# Fitting a minibinder to a halobacterial SRPBCC protein

The target was an SRPBCC family protein from Halobacteria: MPQLSFDRTYDAPRAAVWAVVSDPDVYQRVAPNLDVVEVLEGTGGDTVRRCVDTDGNEWTEAATYWTDGEGFGMAVDVASSGFHRRFFSRFEGEWRLESTGDGTRVTVAFDYDTKYGPVGWLVSKVLASRAPSMVDEIFDGWATELRERAAGVA

The starting design was a minibinder of 63 residues: MDFEKFTDDPELIATFKELEEIFEEHEDLDDPEIVKKLNEGIIKLLKKGLEKELIVFMMKYFK

Predicted structure:
């Protein structure tokens, strides 16, 4: 089970939500902690992308799976990242979509291992403290993107 | 960081400064002696009831 999991339901068909959630350019715009999300190579399950956060920390991550319309996972290449290498031995994110009766539920989950001891415990507490507001901003940004795309036909 | 906002105790202020120096000087936490120093400082501050202040301090290293 992931250590942290968040969800929100959108009043939009799964295909529309998928187009927004799976788009790395949208993710770059809506994630408050990221300046760059760049696909370096591959597509779907072969995707490798480069991320740069607002502090200038850079890393690569690779898709762990990719199922069009349903979800995908990304694993950080921890060795490539000064930040992640400092605090984690493994860090993965997952984005899942599920049709509901009237809309689409999106789940964002984080699955990670911290370095051992009290420092690892503190890192986990900090992540749990920071993640809710960050993910809520992402969810709000996706809601805005969905509304703009729905309205763009005018 | 202004650790005087967290506590009036000079020893605990010095402990925060030691933690800050370690994070600023060591990009990797691969050295067991450095990890031991971090853990000892964190435990000291937790025993003094400064968990909230430790979390605020650590947010400097998270976005």
């Amino acid at each position: 089970m992931p250590q942290l999991s968040f969800d929100r339901t959108y009043d939009a068909p799964r295909a529309a939500v998928w187009a927004v959630v799976s788009d790395p350019d949208v993710y770059q715009r809506v994630a408050p902690n990221l300046d760059v999300v760049e696909v370096l190579e591959g597509t779907g399950g072969d995707t490798v992308r480069r991320c740069v956060d607002t502090d200038g920390n850079e890393w690569t991550e690779a898709a762990t799976y990719w199922t069009d319309g349903e979800g995908f996972g990304m694993a950080v290449d921890v060795a490539s990242s000064g930040f992640h290498r400092r605090f984690f031995s493994r860090f993965e994110g997952e984005w899942r979509l599920e049709s509901t009766g009237d809309g689409t539920r999106v789940t964002v989950a984080f699955d990670y291992d911290t370095k051992y001891g009290p420092v690892g415990w503190l890192v986990s507490k900090v992540l749990a403290s920071r993640a809710p507001s960050m993910v809520d901003e992402i969810f709000d940004g996706w809601a805005t993107e969905l509304r703009e795309r729905a309205a763009g036909v005018a | 960081m202004d650790f005087e906002k967290f506590t009036d105790d000079p020893e605990l202020i010095a402990t925060f400064k030691e933690l800050e120096e370690i994070f600023e000087e060591h990009e990797d936490l691969d050295d067991p002696e450095i990890v031991k120093k971090l853990n000892e400082g964190i435990i000291k501050l937790l025993k003094k009831g400064l968990e909230k202040e430790l979390i605020v301090f650590m947010m400097k290293y998270f976005k």

Let's begin with the site. One stretch of the target presented Phe83 and Phe87 alongside Arg85 and Arg86. Another ran from Tyr116 into a helix bearing the nonpolar Pro118, Val119, Trp121, Leu122, Val123 and Val126, with Arg130 farther along. The binder met this surface with the end of its first helix, the following loop, its second and third helices, and its tail.

Keep in mind that every structure and binding effect here, however believable, was computed rather than measured. Each candidate was made from the best design up to that point, which I'll call the working design, and compared with it.

## The third helix and the tail

The first candidate carried Leu54Phe, in the binder's third helix, and gave a large predicted loss of binding. Leu54 had rested against the target's Leu122, and with phenylalanine there, the binder could not be placed reliably. Both side chains are hydrophobic, so the likely difficulty was fitting a broad, rigid ring into a space suited to leucine.

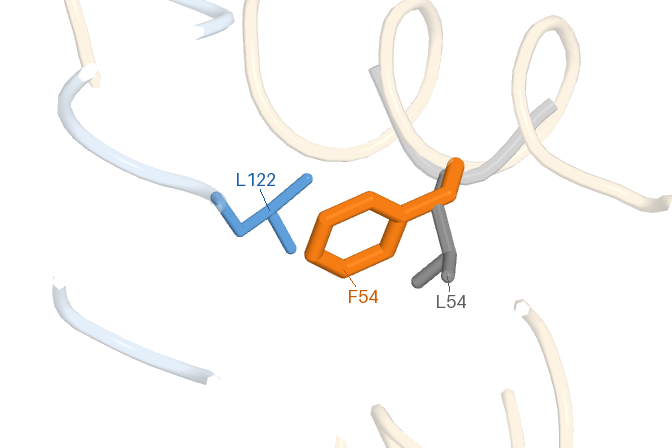
Leu54Phe is laid onto the earlier design's pose, with the old side chain in gray, the new one in orange and the target's Leu122 in blue. Each close-up shows one of several predicted models, with close polar atoms joined by dashes; the text goes by what most predictions agree on, which may be fewer bonds.

Phe62Ile, in the tail, was predicted to boost binding. Isoleucine kept the ring's contacts with the target's Phe83, Phe87, Val123 and Val126 and added a backbone hydrogen bond to Arg130, although the binder's Met58 lost touch with Val126. Perhaps the smaller side chain let the tail settle more comfortably over this patch. This became the working design.

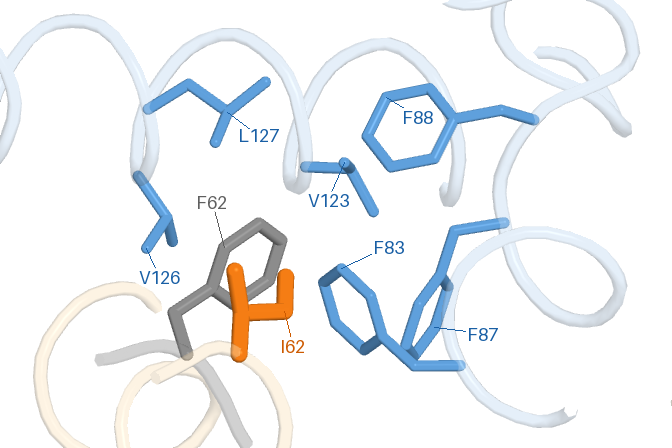
Phe62Ile is shown among the target's Phe83, Phe87, Val123 and Val126.

## The loop facing Arg85 and Arg86

Next came Asp28Asn, a poorer predicted binder. In the loop, Asp28 had formed a salt bridge with the target's Arg85, which the similarly sized but neutral asparagine only grazed. The binder's Asp30 took up a bridge to that arginine, apparently without making up for the missing charge.

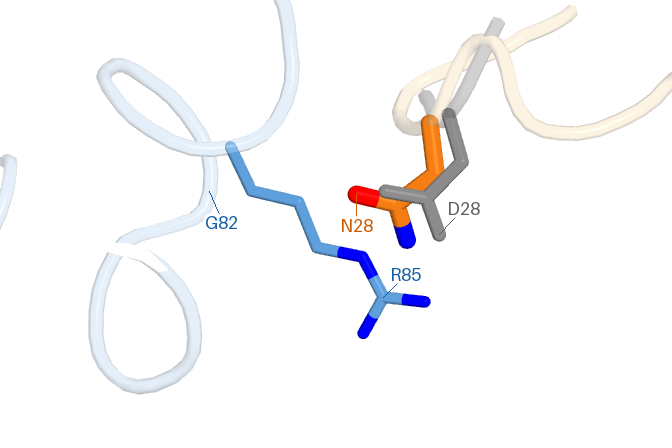
Asp28Asn is shown beside the target's Gly82 and Arg85.

One position earlier, Glu27Lys left predicted binding about the same. Glu27 had made a backbone hydrogen bond to the target's Arg86, while lysine had only a faint contact with it. Since even reversing the charge mattered so little, this side chain probably contributed little. The working design kept its glutamate.

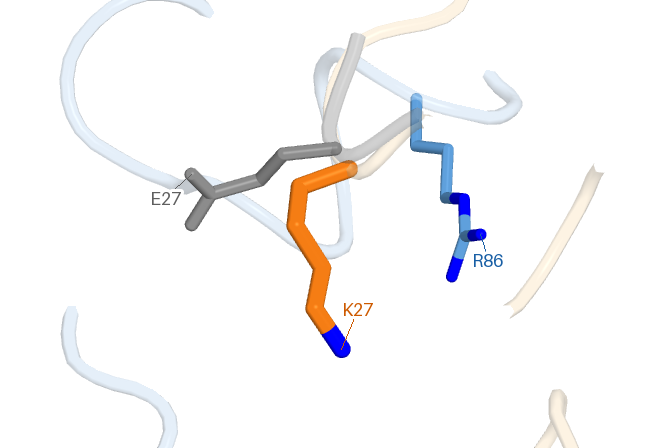
Glu27Lys is shown with the target's Arg86.

## The helical faces and their flanking loops

Pairing Asn39Met in the second helix with the reversion Ile62Phe was predicted to diminish binding sharply. Asn39 had lain against the target's Pro118 and hydrogen-bonded to the backbone of Val119, while Ile62 had covered the hydrophobic patch. Afterwards, no dependable arrangement of the complex emerged. The starting design had docked with Phe62, so suspicion fell mainly on methionine, which cannot replace an amide's hydrogen bonds.

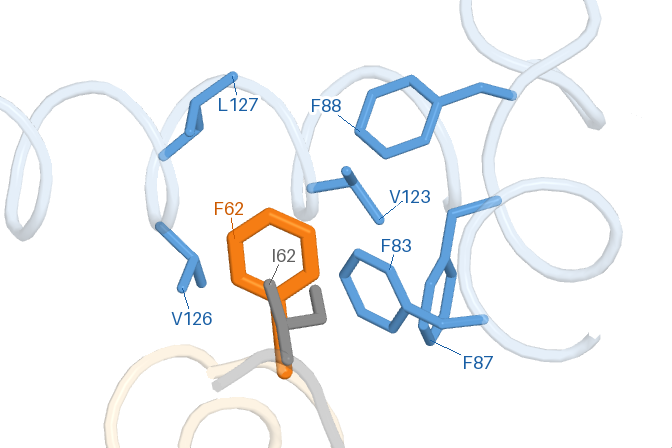
Ile62Phe is shown with the target's Phe83, Phe87, Val123 and Val126.

Phe23Tyr in the first helix, together with Leu29Phe in the loop, produced a much poorer predicted binder. Phe23 had contacted the target's Arg86 and Phe87, with a backbone hydrogen bond to the arginine. Leu29 had touched Arg86 and Tyr116, with a backbone hydrogen bond to the tyrosine. With both enlarged, the binder's position became uncertain. Crowding was plausible, but this pair could not tell us where.

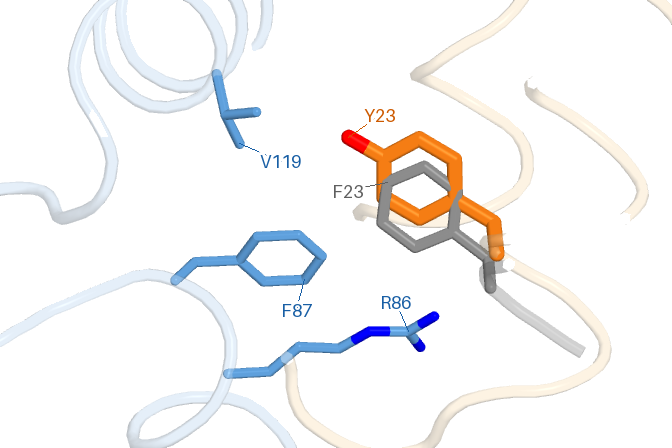
Phe23Tyr is shown near the target's Arg86, Phe87 and Val119.

Another candidate combined Phe23Leu with Met58Glu, and the predicted loss was large. Both original residues had leaned on the target's Phe87, and Met58, in the third helix, had also reached Leu122. The mutated binder found no convincing placement. Removing a ring may have left a gap, and burying a carboxylate among nonpolar groups is generally costly, so either mutation could have been responsible.

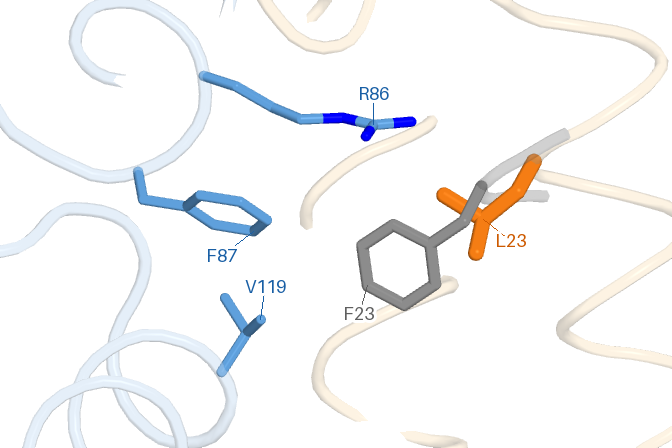
Phe23Leu is laid onto the earlier design's pose beside the target's Arg86, Phe87 and Val119.

## Around Arg86, Tyr116 and Val119

Leu29Ile, in the loop, was predicted to diminish binding. The backbone hydrogen bond to the target's Tyr116 survived, but the close packing against Arg86 and Tyr116 went. Isoleucine branches nearer the backbone than leucine, and presumably could not fill the same space. The binder's Asp28 gained contact with Arg85 and a salt bridge to the target's Lys115, without rescuing the result.

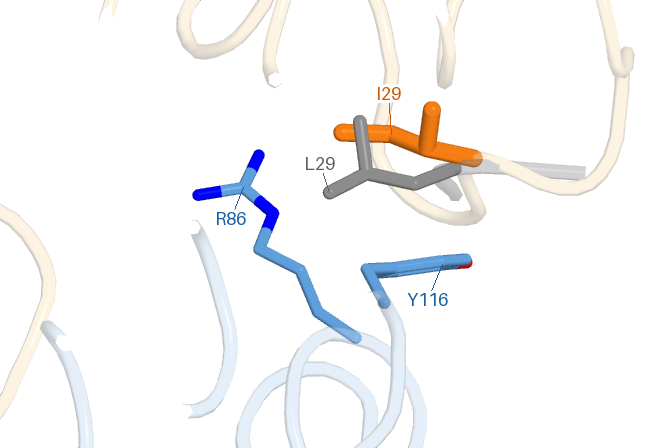
Leu29Ile is shown with the target's Arg86 and Tyr116.

In the second helix, Leu38Val brought a predicted loss. Valine still touched the target's Val119, as leucine had, but the binder's Leu29 came away from Arg86. Shortening one side chain may have shifted how the neighbouring loop sat.

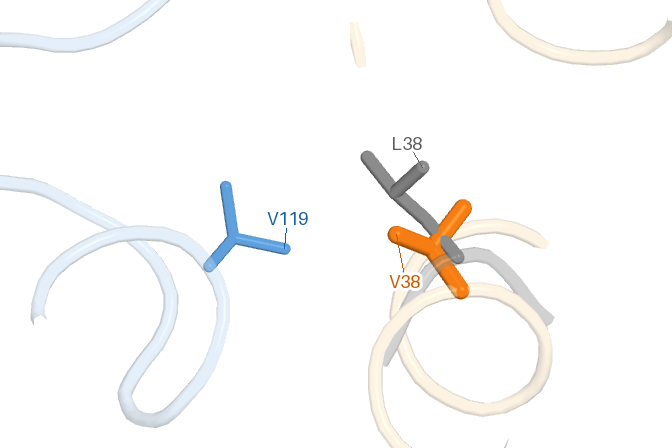
Leu38Val is shown next to the target's Val119.

Then came Phe23Tyr alone, which was predicted to diminish binding greatly. Where phenylalanine had engaged the target's Arg86 and Phe87, tyrosine left no trustworthy picture of the interface. Its added hydroxyl may have lacked room or a hydrogen-bonding partner. This mutation was enough to account for the earlier loss alongside Leu29Phe, whose own effect remained unknown.

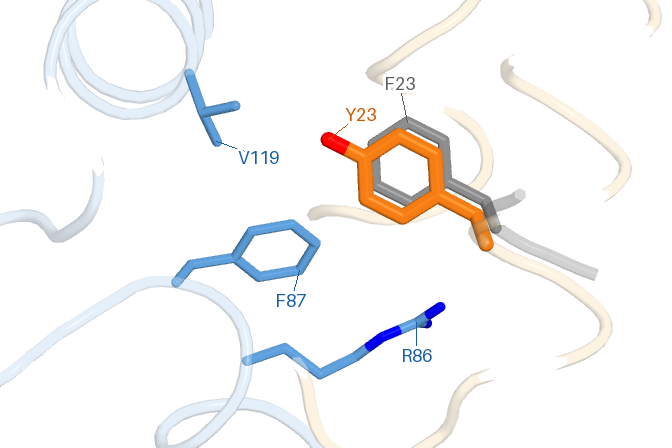
Phe23Tyr is shown with the target's Arg86, Phe87 and Val119.

## The hydrophobic centre and the acidic loop

With Leu54Tyr, the design became a far poorer predicted binder. Leucine's contact with the target's Leu122 gave way to a complex that could not be modelled with confidence. Phenylalanine had done the same, suggesting that aromatic bulk was the trouble here, with or without a hydroxyl.

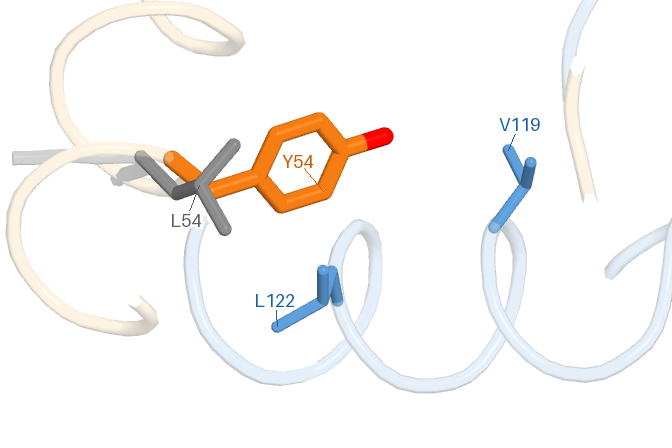
Leu54Tyr is shown beside the target's Val119 and Leu122.

Asp28Val and Met58Phe together gave a steep predicted loss. Valine could not keep the salt bridge to the target's Arg85 and hardly reached it. Phenylalanine at 58 retained methionine's contact with the target's Leu122 but lost Phe87. Each mutation thus gave up an interaction, and their costs could not be separated.

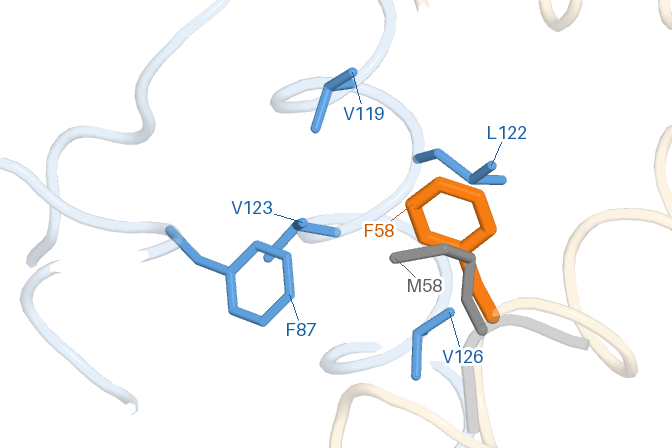
Met58Phe is shown among the target's Phe87, Val119, Leu122, Val123 and Val126.

Combining Asp30Gln in the loop with Leu38Val was predicted to diminish binding severely. Asp30 had only brushed the target's Tyr116, and glutamine made glancing contacts with Tyr116 and Arg85. Val38 again kept its contact with Val119 while the binder's Leu29 lost Arg86. The loss exceeded that of Leu38Val alone, implicating Asp30Gln, at least in this combination. Its contacts did not explain why, though removing negative charge near a basic surface could have mattered.

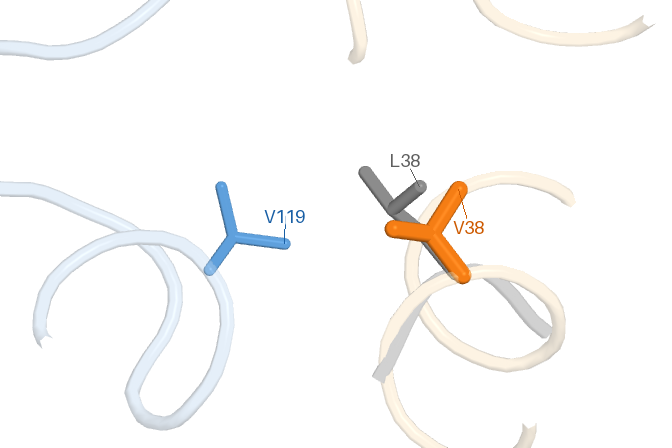
Leu38Val is shown with the target's Val119.

Glu24Asp in the first helix, paired with Asp28Glu in the loop, yielded a predicted gain. Position 24 went from no consistent contact to a light touch on the target's Arg86, and Glu28 preserved the salt bridge to Arg85. Elsewhere, the binder's Met58 regained Val126, and its Glu27 lost the backbone hydrogen bond to Arg86. Glutamate's longer reach may have eased the bridge's geometry, but neither mutation was tested alone. Both joined Phe62Ile in the working design.

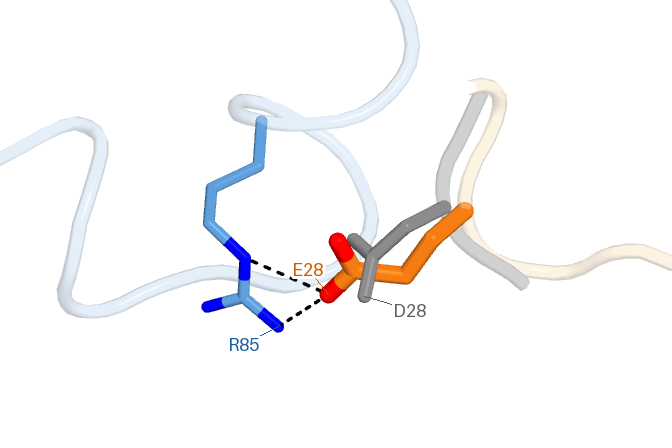
Asp28Glu is shown beside the target's Arg85.

## The phenylalanine patch and Trp121

Back in the tail, Ile62Tyr made a poorer predicted binder. Tyrosine kept isoleucine's partners and also reached the target's Phe88 and Leu127. Backbone hydrogen bonds appeared from the binder's Glu27 and Lys63 to the target's Arg86 and Asn57, respectively, while the binder's Leu29 lost contact with Arg86. So a wider set of contacts did not ensure a better outcome. Isoleucine had now outperformed both phenylalanine and tyrosine, perhaps because a ring here disturbed the binder's overall seating.

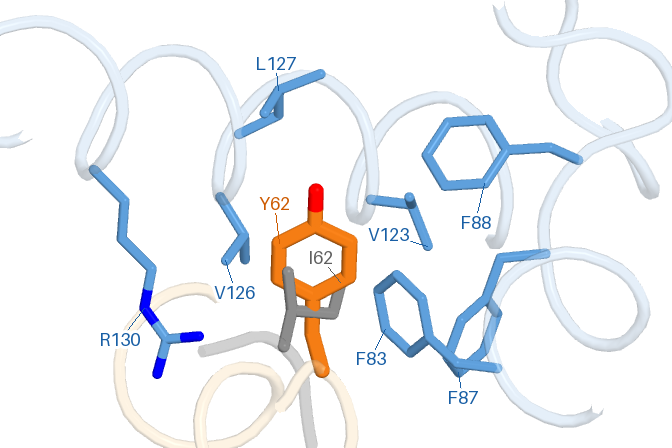
Ile62Tyr is shown among the target's Phe83, Phe87, Phe88, Val123, Val126, Leu127 and Arg130.

Leu46Lys, in the second helix, was predicted to boost binding. Lysine lay against the target's Trp121, as leucine had, and the binder's Ile42 gained contact with that tryptophan too. Lysine's hydrocarbon stem can cover a ring while its charged tip stays in water or interacts with the aromatic face, which may have suited this spot. The mutation was carried forward.

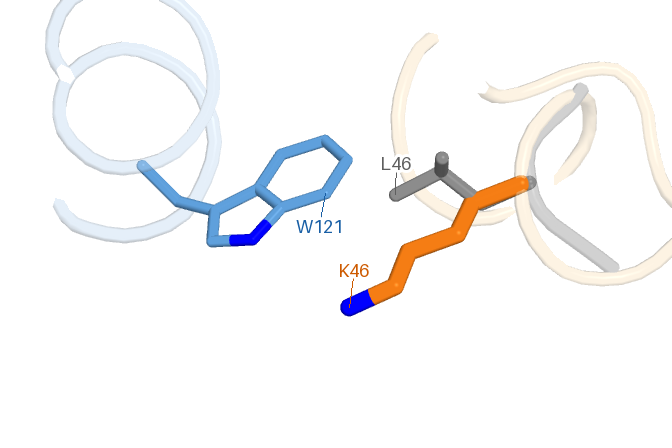
Leu46Lys is shown next to the target's Trp121.

## The whole interface

The best design overall carried Glu24Asp, Asp28Glu, Leu46Lys and Phe62Ile: MDFEKFTDDPELIATFKELEEIFDEHEELDDPEIVKKLNEGIIKLKKKGLEKELIVFMMKYIK

It was a far better predicted binder than the starting design, and its interface was modelled with confidence.

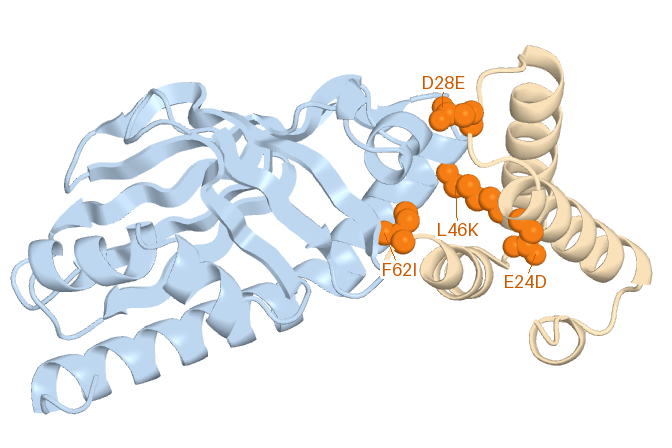
The final complex is shown with the target in pale blue, the binder in pale orange and the side chains that differ from the start as orange spheres.

So what did this target want from a binder? The predictions favored a closely fitted hydrophobic centre: the binder's Phe23 against the target's Phe87, Leu38 against Val119, Leu54 against Leu122, and flexible Met58 spanning Phe87, Leu122 and Val126. The binder's Ile42 and Ile43 covered the area around Pro118, and compact isoleucine at 62 suited the patch of phenylalanines and valines.

Around that centre, they favored an acidic side chain at binder position 28 for Arg85, leucine at 29 for Arg86 and Tyr116, and lysine at 46 for Trp121. The binder's Asn39 supplied hydrogen bonds to the target's backbone and its Glu51 a salt bridge to Lys125, while position 27 tolerated either charge.

The predictions argued against aromatic rings at 54 or 62, tyrosine at 23, branching next to the backbone at 29 or 38, and neutralizing 28. More tentatively, because these came only in pairs, they also argued against replacing Asp30, Asn39 or Met58.